User: The target is RimI from Ectothiorhodospira mobilis, the enzyme that acetylates ribosomal protein S18.

Target sequence: MTRTPFEIHIATQDHLSEIAYLARRIWHQCYPGIISREQIEYMLARMYSEPTLARDLAQGVTYYRLLHGERPAGFAACGPDACGHGQAWLHKLYVLAEHQGRGAGRALIERACADAAAAGHRLMLLRVNRENTRAIRAYQRCGFSLRETRCDDIGGGFVMDDYILQRRL

Starting 80-residue minibinder: MSFFDFEATPKSFAKYFFLGENPEFGAMIVAKAIKDGNKERARKFLKIGKEYEKILSKAPEPNRELFLIFMKKLEEFLKK

Backbone model:
Amino acid sequence: MTRTPFEIHIATQDHLSEIAYLARRIWHQCYPGIISREQIEYMLARMYSEPTLARDLAQGVTYYRLLHGERPAGFAACGPDACGHGQAWLHKLYVLAEHQGRGAGRALIERACADAAAAGHRLMLLRVNRENTRAIRAYQRCGFSLRETRCDDIGGGFVMDDYILQRRL
Amino acid sequence: MSFFDFEATPKSFAKYFFLGENPEFGAMIVAKAIKDGNKERARKFLKIGKEYEKILSKAPEPNRELFLIFMKKLEEFLKK
């Protein structure tokens, strides 16, 4: 009667091809007819090649593998704040469409938060567009609350319309 | 939770490329407008994207390249 649970494991060098595979699936579902197959593959090689992912690991990013049974179902990426203020950032959170709406995103968030807490971080941070009320509600159900409504000035008079959400660890 | 079905406003799409956050979300938002044939939304994206081109050096690679690819696709879509 119980459904097959999601399992979450930290990615090692041996799992980077799985992350690249998941990114490839997502990109080939989102961009056909918009950019060419060749452009998709070119950008994937820039953003999700194994050497690129390995560099992320070397720079302190942790990738989390989400499995449903033995099948890759999604991933997350979490890293320390560049300023080293006892904060961690949730950079990426991806769940394949067939696995969405089943608690997979929450499971990834809970694992990343647990590990960040064990590493001594006091906060988990993420950025979300203020008008994405569905995502904001989902993050709030995962224990995030509003930290601030502004972001770094990126020049030229541009001001972000995003929320920084925080979760105490 | 669906991170691939959210809609961002035209004001926010360009920011995904410039702050080192998930640039593919900015690209997905543009792609969705083009796939839907939504010229009104595409025009708004193009207008805002042109303002961000003034600070293009703030976009890290590879985000900058992805941004420029999708700006070009917006222009092509609106030409027809």

Where does the binder sit?

Model: It covers a largely hydrophobic patch around target W27, Y31, I34 and M43, and reaches strands carrying Y94, N129 and F158. All structures and binding changes here are computed predictions, not laboratory measurements. Each trial makes substitutions in the parent sequence, meaning the best binder so far, and is compared with it.

User: Determine whether binding rises after Y16->F + I69->M.

Model: Binder Y16, in helix 1, has no consistent target contact, while I69, in helix 4, rests against target M43. No, predicted binding falls, and the binder cannot be placed reliably. A more flexible side chain may fit M43 less well, but either substitution could be responsible.

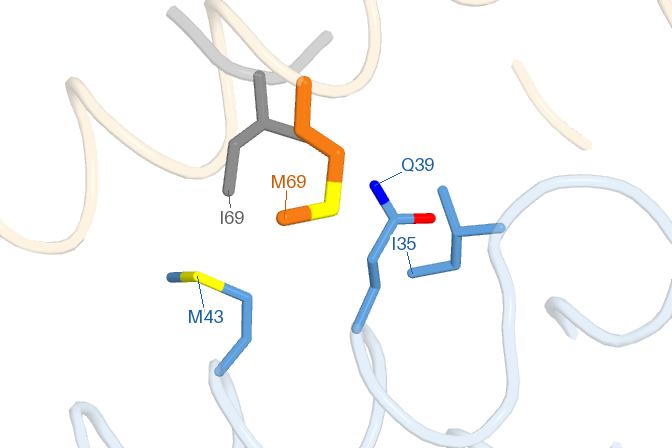
Binder I69->M, with the old side chain gray, the new one orange, and target I35, Q39 and M43 blue. Dashes in these pictures mark polar contacts in a single prediction; some don't hold up in repeat predictions, and the text doesn't count them.

User: Help me understand how P62->R + F70->T affects recognition of the target.

Model: In binder helix 4, P62 lies against target R46 and M47, and F70 against target Y31, I34 and I35. Predicted recognition suffers, with no dependable pose. Arginine may repel R46, and threonine may leave the hydrophobic patch poorly covered.

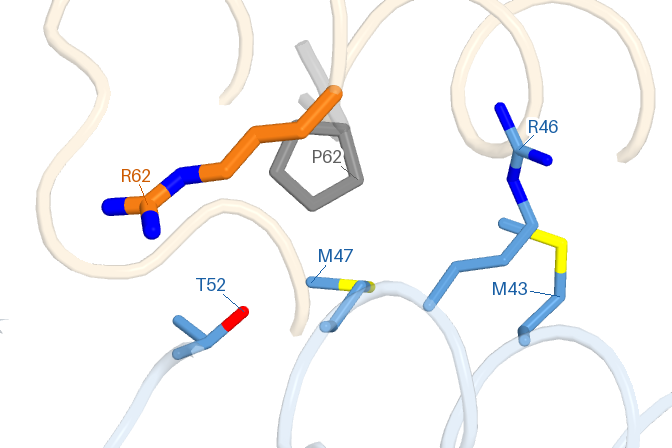
Binder P62->R with target M43, R46, M47 and T52.

User: How does F25->D change affinity?

Model: Binder F25, in helix 2, leans on target Y94. The substitution raises predicted affinity and enters the parent sequence. D25 only grazes Y94, while binder D5 gains contact with target R134. The position may suit a small polar group, though the local contacts do not explain the gain.

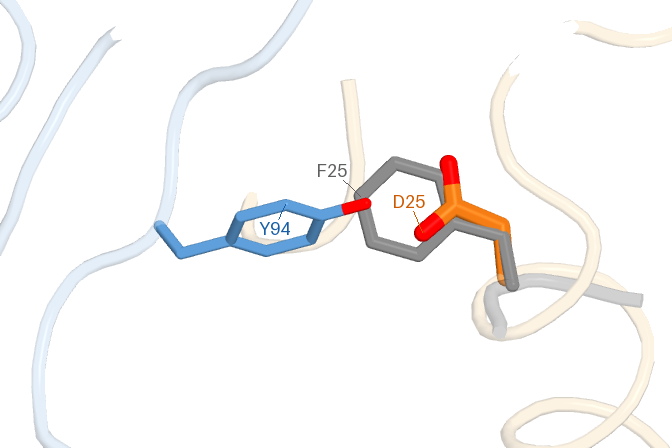
Binder F25->D with target Y94.

User: Does binding rise after A31->L + E65->K?

Model: Binder A31, in helix 2, touches target Y31 and I34. Binder E65, in helix 4, hydrogen-bonds to target Y42, lies against Y42 and M43, and forms a salt bridge with R46. No, predicted binding falls sharply, and no reliable complex emerges. Crowding by leucine and charge reversal beside R46 are both plausible causes.

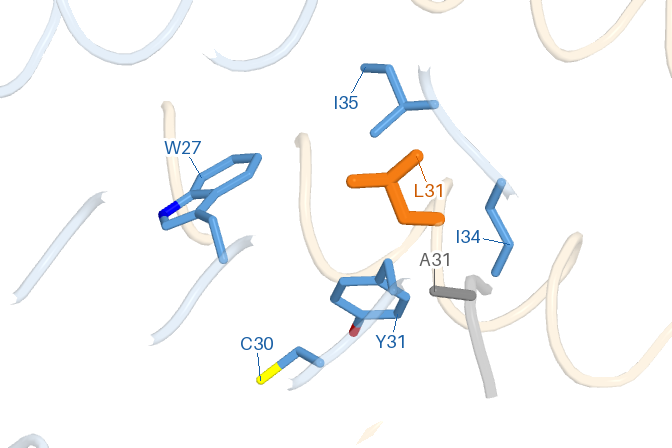
Binder A31->L with target W27, C30, Y31, I34 and I35.

User: What does N22->P + E65->K do to recognition?

Model: Binder loop residue N22 hydrogen-bonds to target Y94, and E65 engages target Y42, M43 and R46. Modelled recognition suffers badly, leaving the pose uncertain. Two large losses now share lysine at 65, suggesting repulsion from R46, but proline also removes a hydrogen-bonding side chain and constrains the loop.

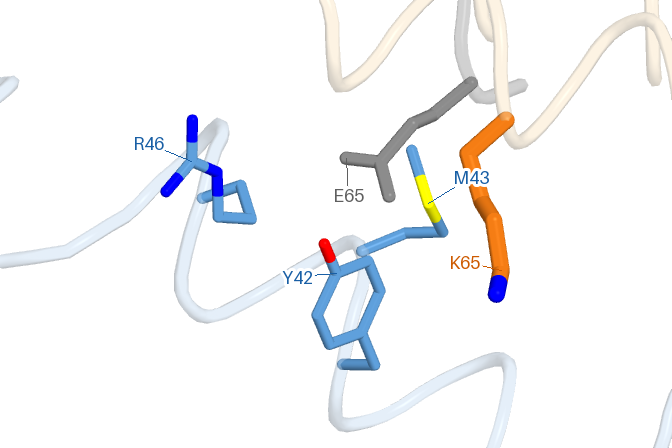
Binder E65->K with target Y42, M43 and R46.

User: How does Y52->R + E65->Q change affinity?

Model: Binder Y52, in helix 3, sits against target F158, and E65 pairs with target R46. Predicted affinity drops, without a trustworthy pose. Glutamine can hydrogen-bond but cannot form the salt bridge, and arginine replaces an aromatic partner for F158. Either could matter.

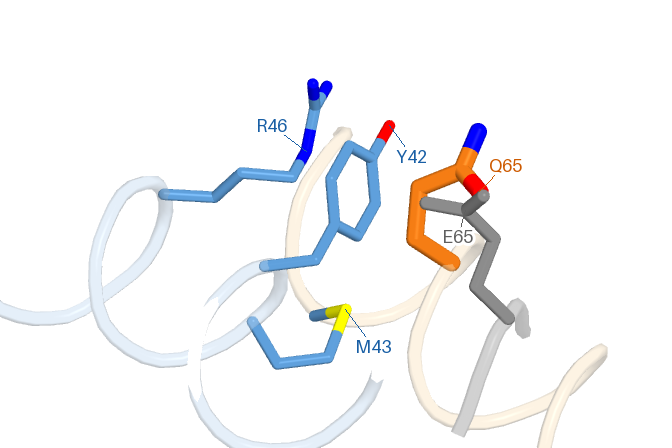
Binder E65->Q with target Y42, M43 and R46.

User: Determine whether binding rises after E21->D.

Model: Binder E21, in a loop, only brushes target H91 and K92. No, predicted binding stays flat, so E21 remains. D21 touches and hydrogen-bonds to H91, its backbone bonds to K92, and binder E24 gains contact with target Y48. The new polar bonds may merely replace bonds to water.

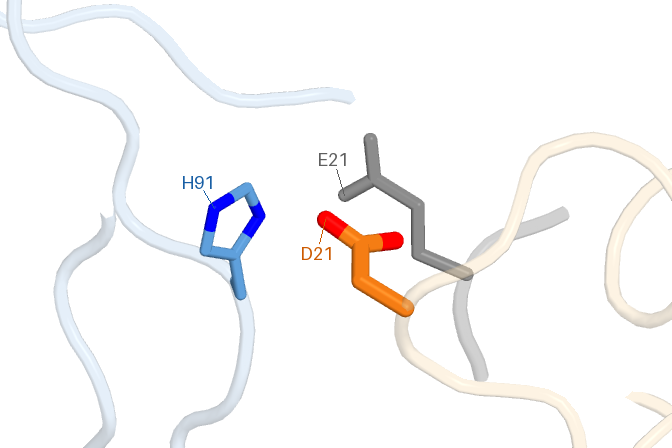
Binder E21->D with target H91.

User: I wonder how E24->V affects recognition.

Model: Binder E24, in helix 2, lies against target W27 and Y94, hydrogen-bonds to Y48, forms a salt bridge with K92, and bonds through its backbone to Y31. Predicted recognition suffers greatly, with no credible placement. Valine is short and nonpolar, so it probably cannot sustain this network, and its branching is unfavorable in helices.

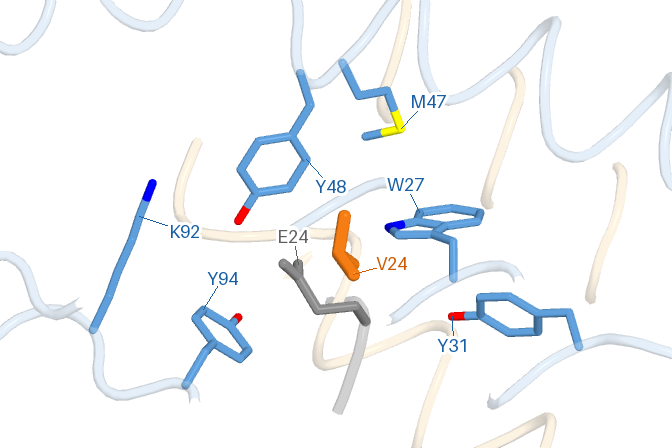
Binder E24->V with target W27, Y31, M47, Y48, K92 and Y94.

User: How does F6->L + K35->L change affinity?

Model: Binder loop residue F6 touches target N132. K35, in helix 2, contacts target I34 and hydrogen-bonds to the backbone of C30. Expected affinity rises, and both substitutions join the parent sequence. L6 hardly reaches N132, L35 settles against target P32 and I34, and binder A31 loses its I34 contact. Leucine plausibly suits that nonpolar surface, but neither substitution is tested alone.

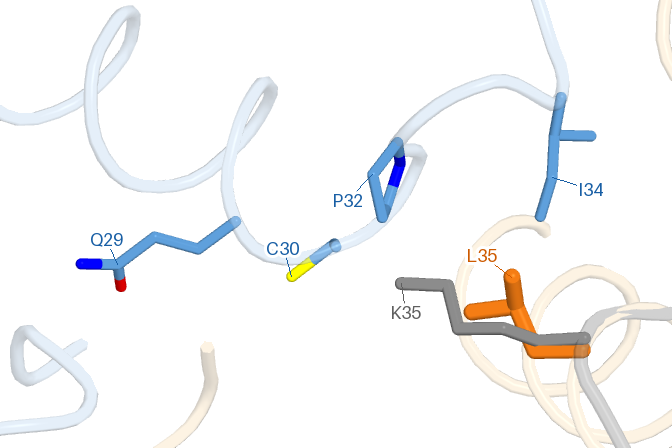
Binder K35->L with target Q29, C30, P32 and I34.

User: Does binding rise after S12->A?

Model: Binder S12, in helix 1, rests on target N129. No, computed binding stays about level, and S12 is retained. Alanine keeps the contact, suggesting that the hydroxyl adds little here.

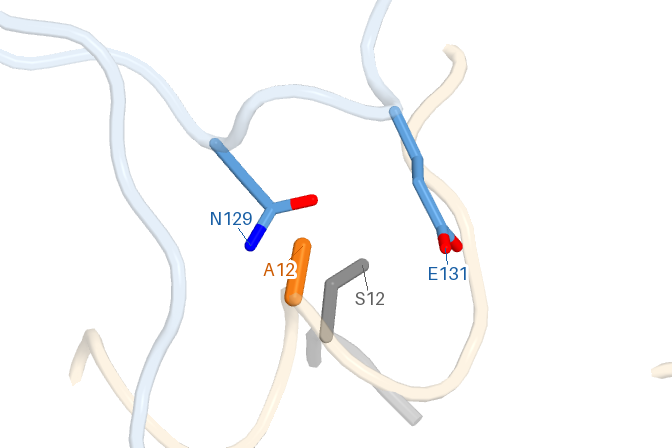
Binder S12->A with target N129 and E131.

User: Help me understand the effect of A31->W on recognition.

Model: Binder A31 now touches only target Y31. Predicted recognition suffers severely, and the binder has no well-defined position. The bulky indole probably cannot fit where a methyl group sits.

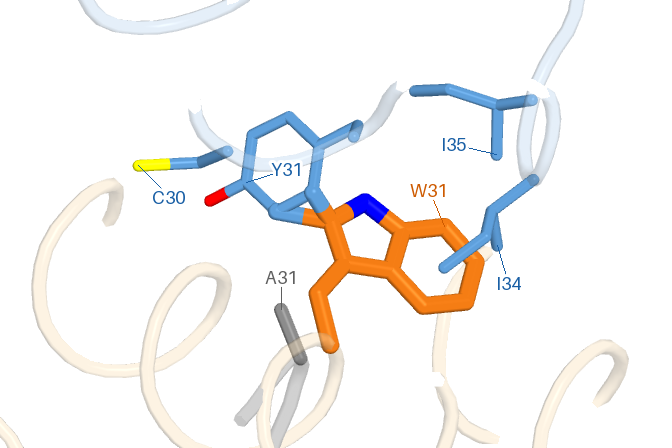
Binder A31->W with target C30, Y31, I34 and I35.

User: How does S2->T + T9->S change affinity?

Model: In the binder's N-terminal loop, S2 contacts target Y94, while T9 touches and hydrogen-bonds to target E131. Predicted affinity rises, and both are carried forward. T2 lightly meets target L93 and A135, S9 bonds to E131 through both backbone and side chain, and binder M1 gains contact with target Q100. The loop may seat better, though the credit cannot be divided.

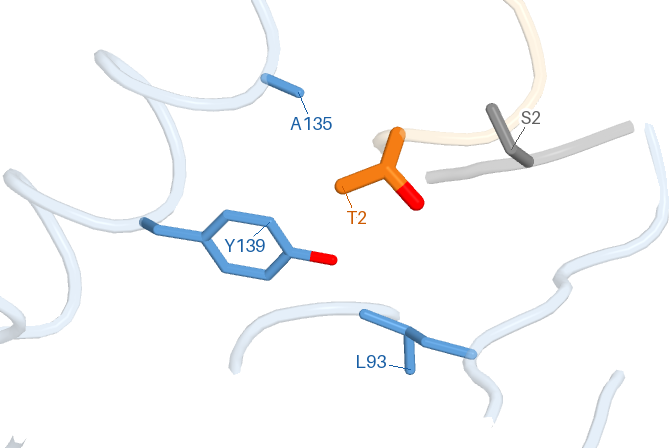
Binder S2->T with target L93, A135 and Y139, the old binder overlaid on the new pose.

User: Determine whether binding rises after E21->R.

Model: Binder E21 now hydrogen-bonds to target H91 and, through its backbone, to K92. No, predicted binding stays flat, and the parent sequence stands. R21 keeps both bonds and lies against H91, while binder M1 loses target Q100. With aspartate also neutral in effect, charge seems unimportant here.

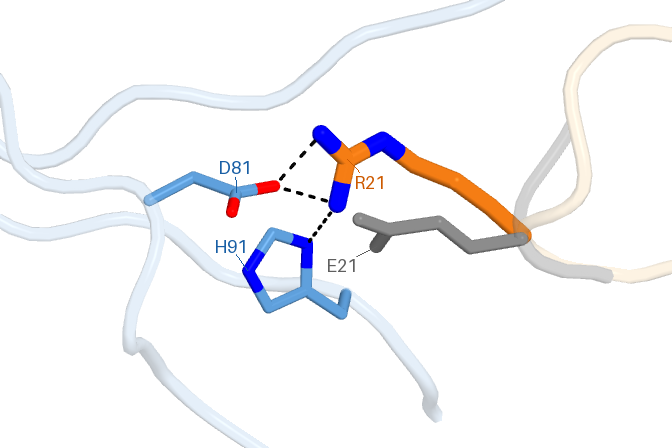
Binder E21->R with target D81 and H91.

User: What is the effect of A8->S + P62->L on recognition?

Model: Binder loop residue A8 skims target E131, and P62 contacts target R46 and M47. Modelled recognition suffers. S8 has no lasting contact, and L62 keeps only R46. Binder N22 trades its hydrogen bond to target Y94 for one to K92, binder E21 loses its backbone bond to K92, and binder E65 stops resting on target Y42. Proline may help position helix 4, but it is never replaced alone.

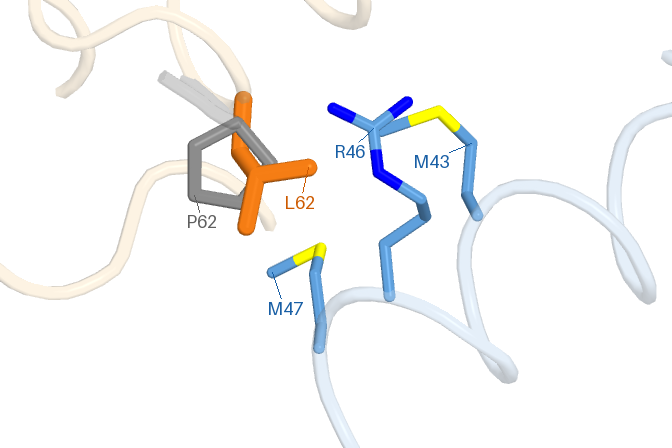
Binder P62->L with target M43, R46 and M47.

User: How does Y52->V change affinity?

Model: Binder Y52 lies against target F158. The substitution lowers predicted affinity. V52 still touches F158, but binder I55 shifts from target I154 to G155, and binder L19 and M1 lose target D152 and Q100, respectively. The larger ring probably supports the surrounding packing, which also fits the earlier loss involving arginine.

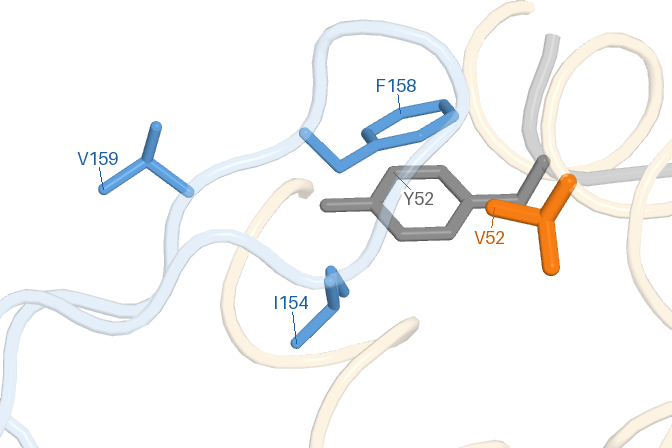
Binder Y52->V with target I154, F158 and V159.

User: Does binding rise after E24->F + E65->A?

Model: Binder E24 and E65 form salt bridges with target K92 and R46 and hydrogen bonds with target Y48 and Y42, respectively. No, predicted binding falls steeply, with no reliable pose. Neither replacement can make those side-chain bonds, a likely cause, although their shares are unknown.

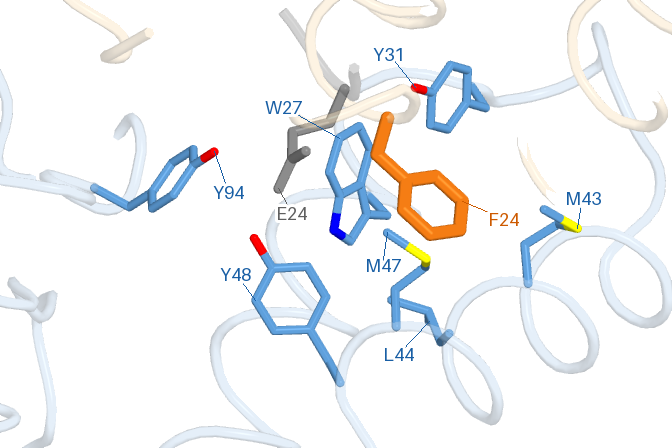
Binder E24->F with target W27, Y31, M43, L44, M47, Y48 and Y94.

User: I wonder what A31->H does to recognition.

Model: Binder A31 sets its methyl group against target Y31. Predicted recognition suffers heavily, and the placement is uncertain. Together with the tryptophan and leucine trials, this suggests too little room for a large side chain, whatever its polarity.

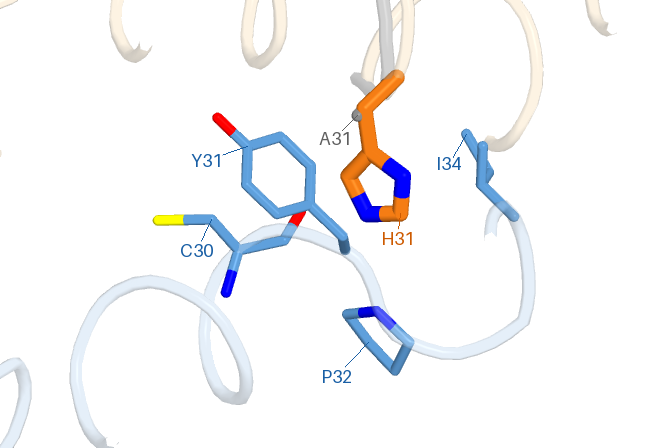
Binder A31->H with target C30, Y31, P32 and I34.

User: How does F4->L change affinity?

Model: Binder F4, in the N-terminal loop, has no persistent target contact in the parent sequence. Predicted affinity rises, and L4 is kept. It only brushes target N132 and R134, but binder T2 now touches target V95 and hydrogen-bonds to its backbone, while binder F3 reaches target I109. Binder M1 loses target Q100. The benefit is probably indirect, with leucine letting its neighbors settle.

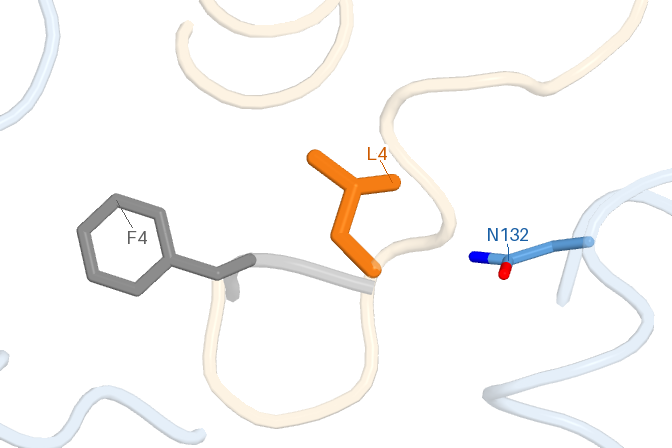
Binder F4->L with target N132, the old binder overlaid on the new pose.

User: Which design is best overall?

Model: The one carrying S2->T + F4->L + F6->L + T9->S + F25->D + K35->L. Its predicted binding is far better than the starting design's, and its interface is modelled with confidence.

Final sequence: MTFLDLEASPKSFAKYFFLGENPEDGAMIVAKAILDGNKERARKFLKIGKEYEKILSKAPEPNRELFLIFMKKLEEFLKK

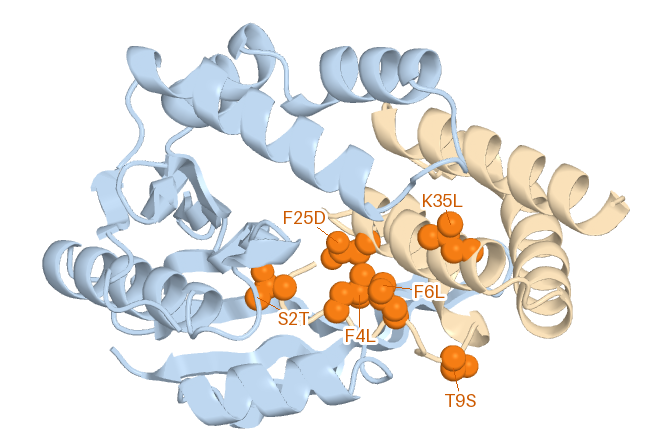
The whole final complex, with the target pale blue, the binder pale orange, and side chains that differ from the start as orange spheres.

User: What does this target want from a binder?

Model: The predictions most clearly favor glutamate at binder position 24, bonding to target Y48 and K92, a small alanine at 31 against target Y31, and an aromatic tyrosine at 52 against target F158. In helix 4 they favor E65 pairing with target R46, P62 beside target M47, and hydrophobic I69 and F70 over target M43, Y31 and I35, although that evidence comes only from paired substitutions.

In helix 2, they also favor aspartate over phenylalanine at 25, where the final model shows a hydrogen bond to target Y94, and possibly leucine at 35 against target P32 and I34. The N-terminal loop appears to reward modest changes, ending with binder T2 bonded to target V95 and binder F3 nestled among target L93, I109 and Y139. Binder position 21 accepts either charge, and 12 accepts alanine.

The changes to avoid, by these predictions, are bulk at 31, nonpolar residues at 24, a small side chain at 52, and probably removing or reversing the negative charge at 65.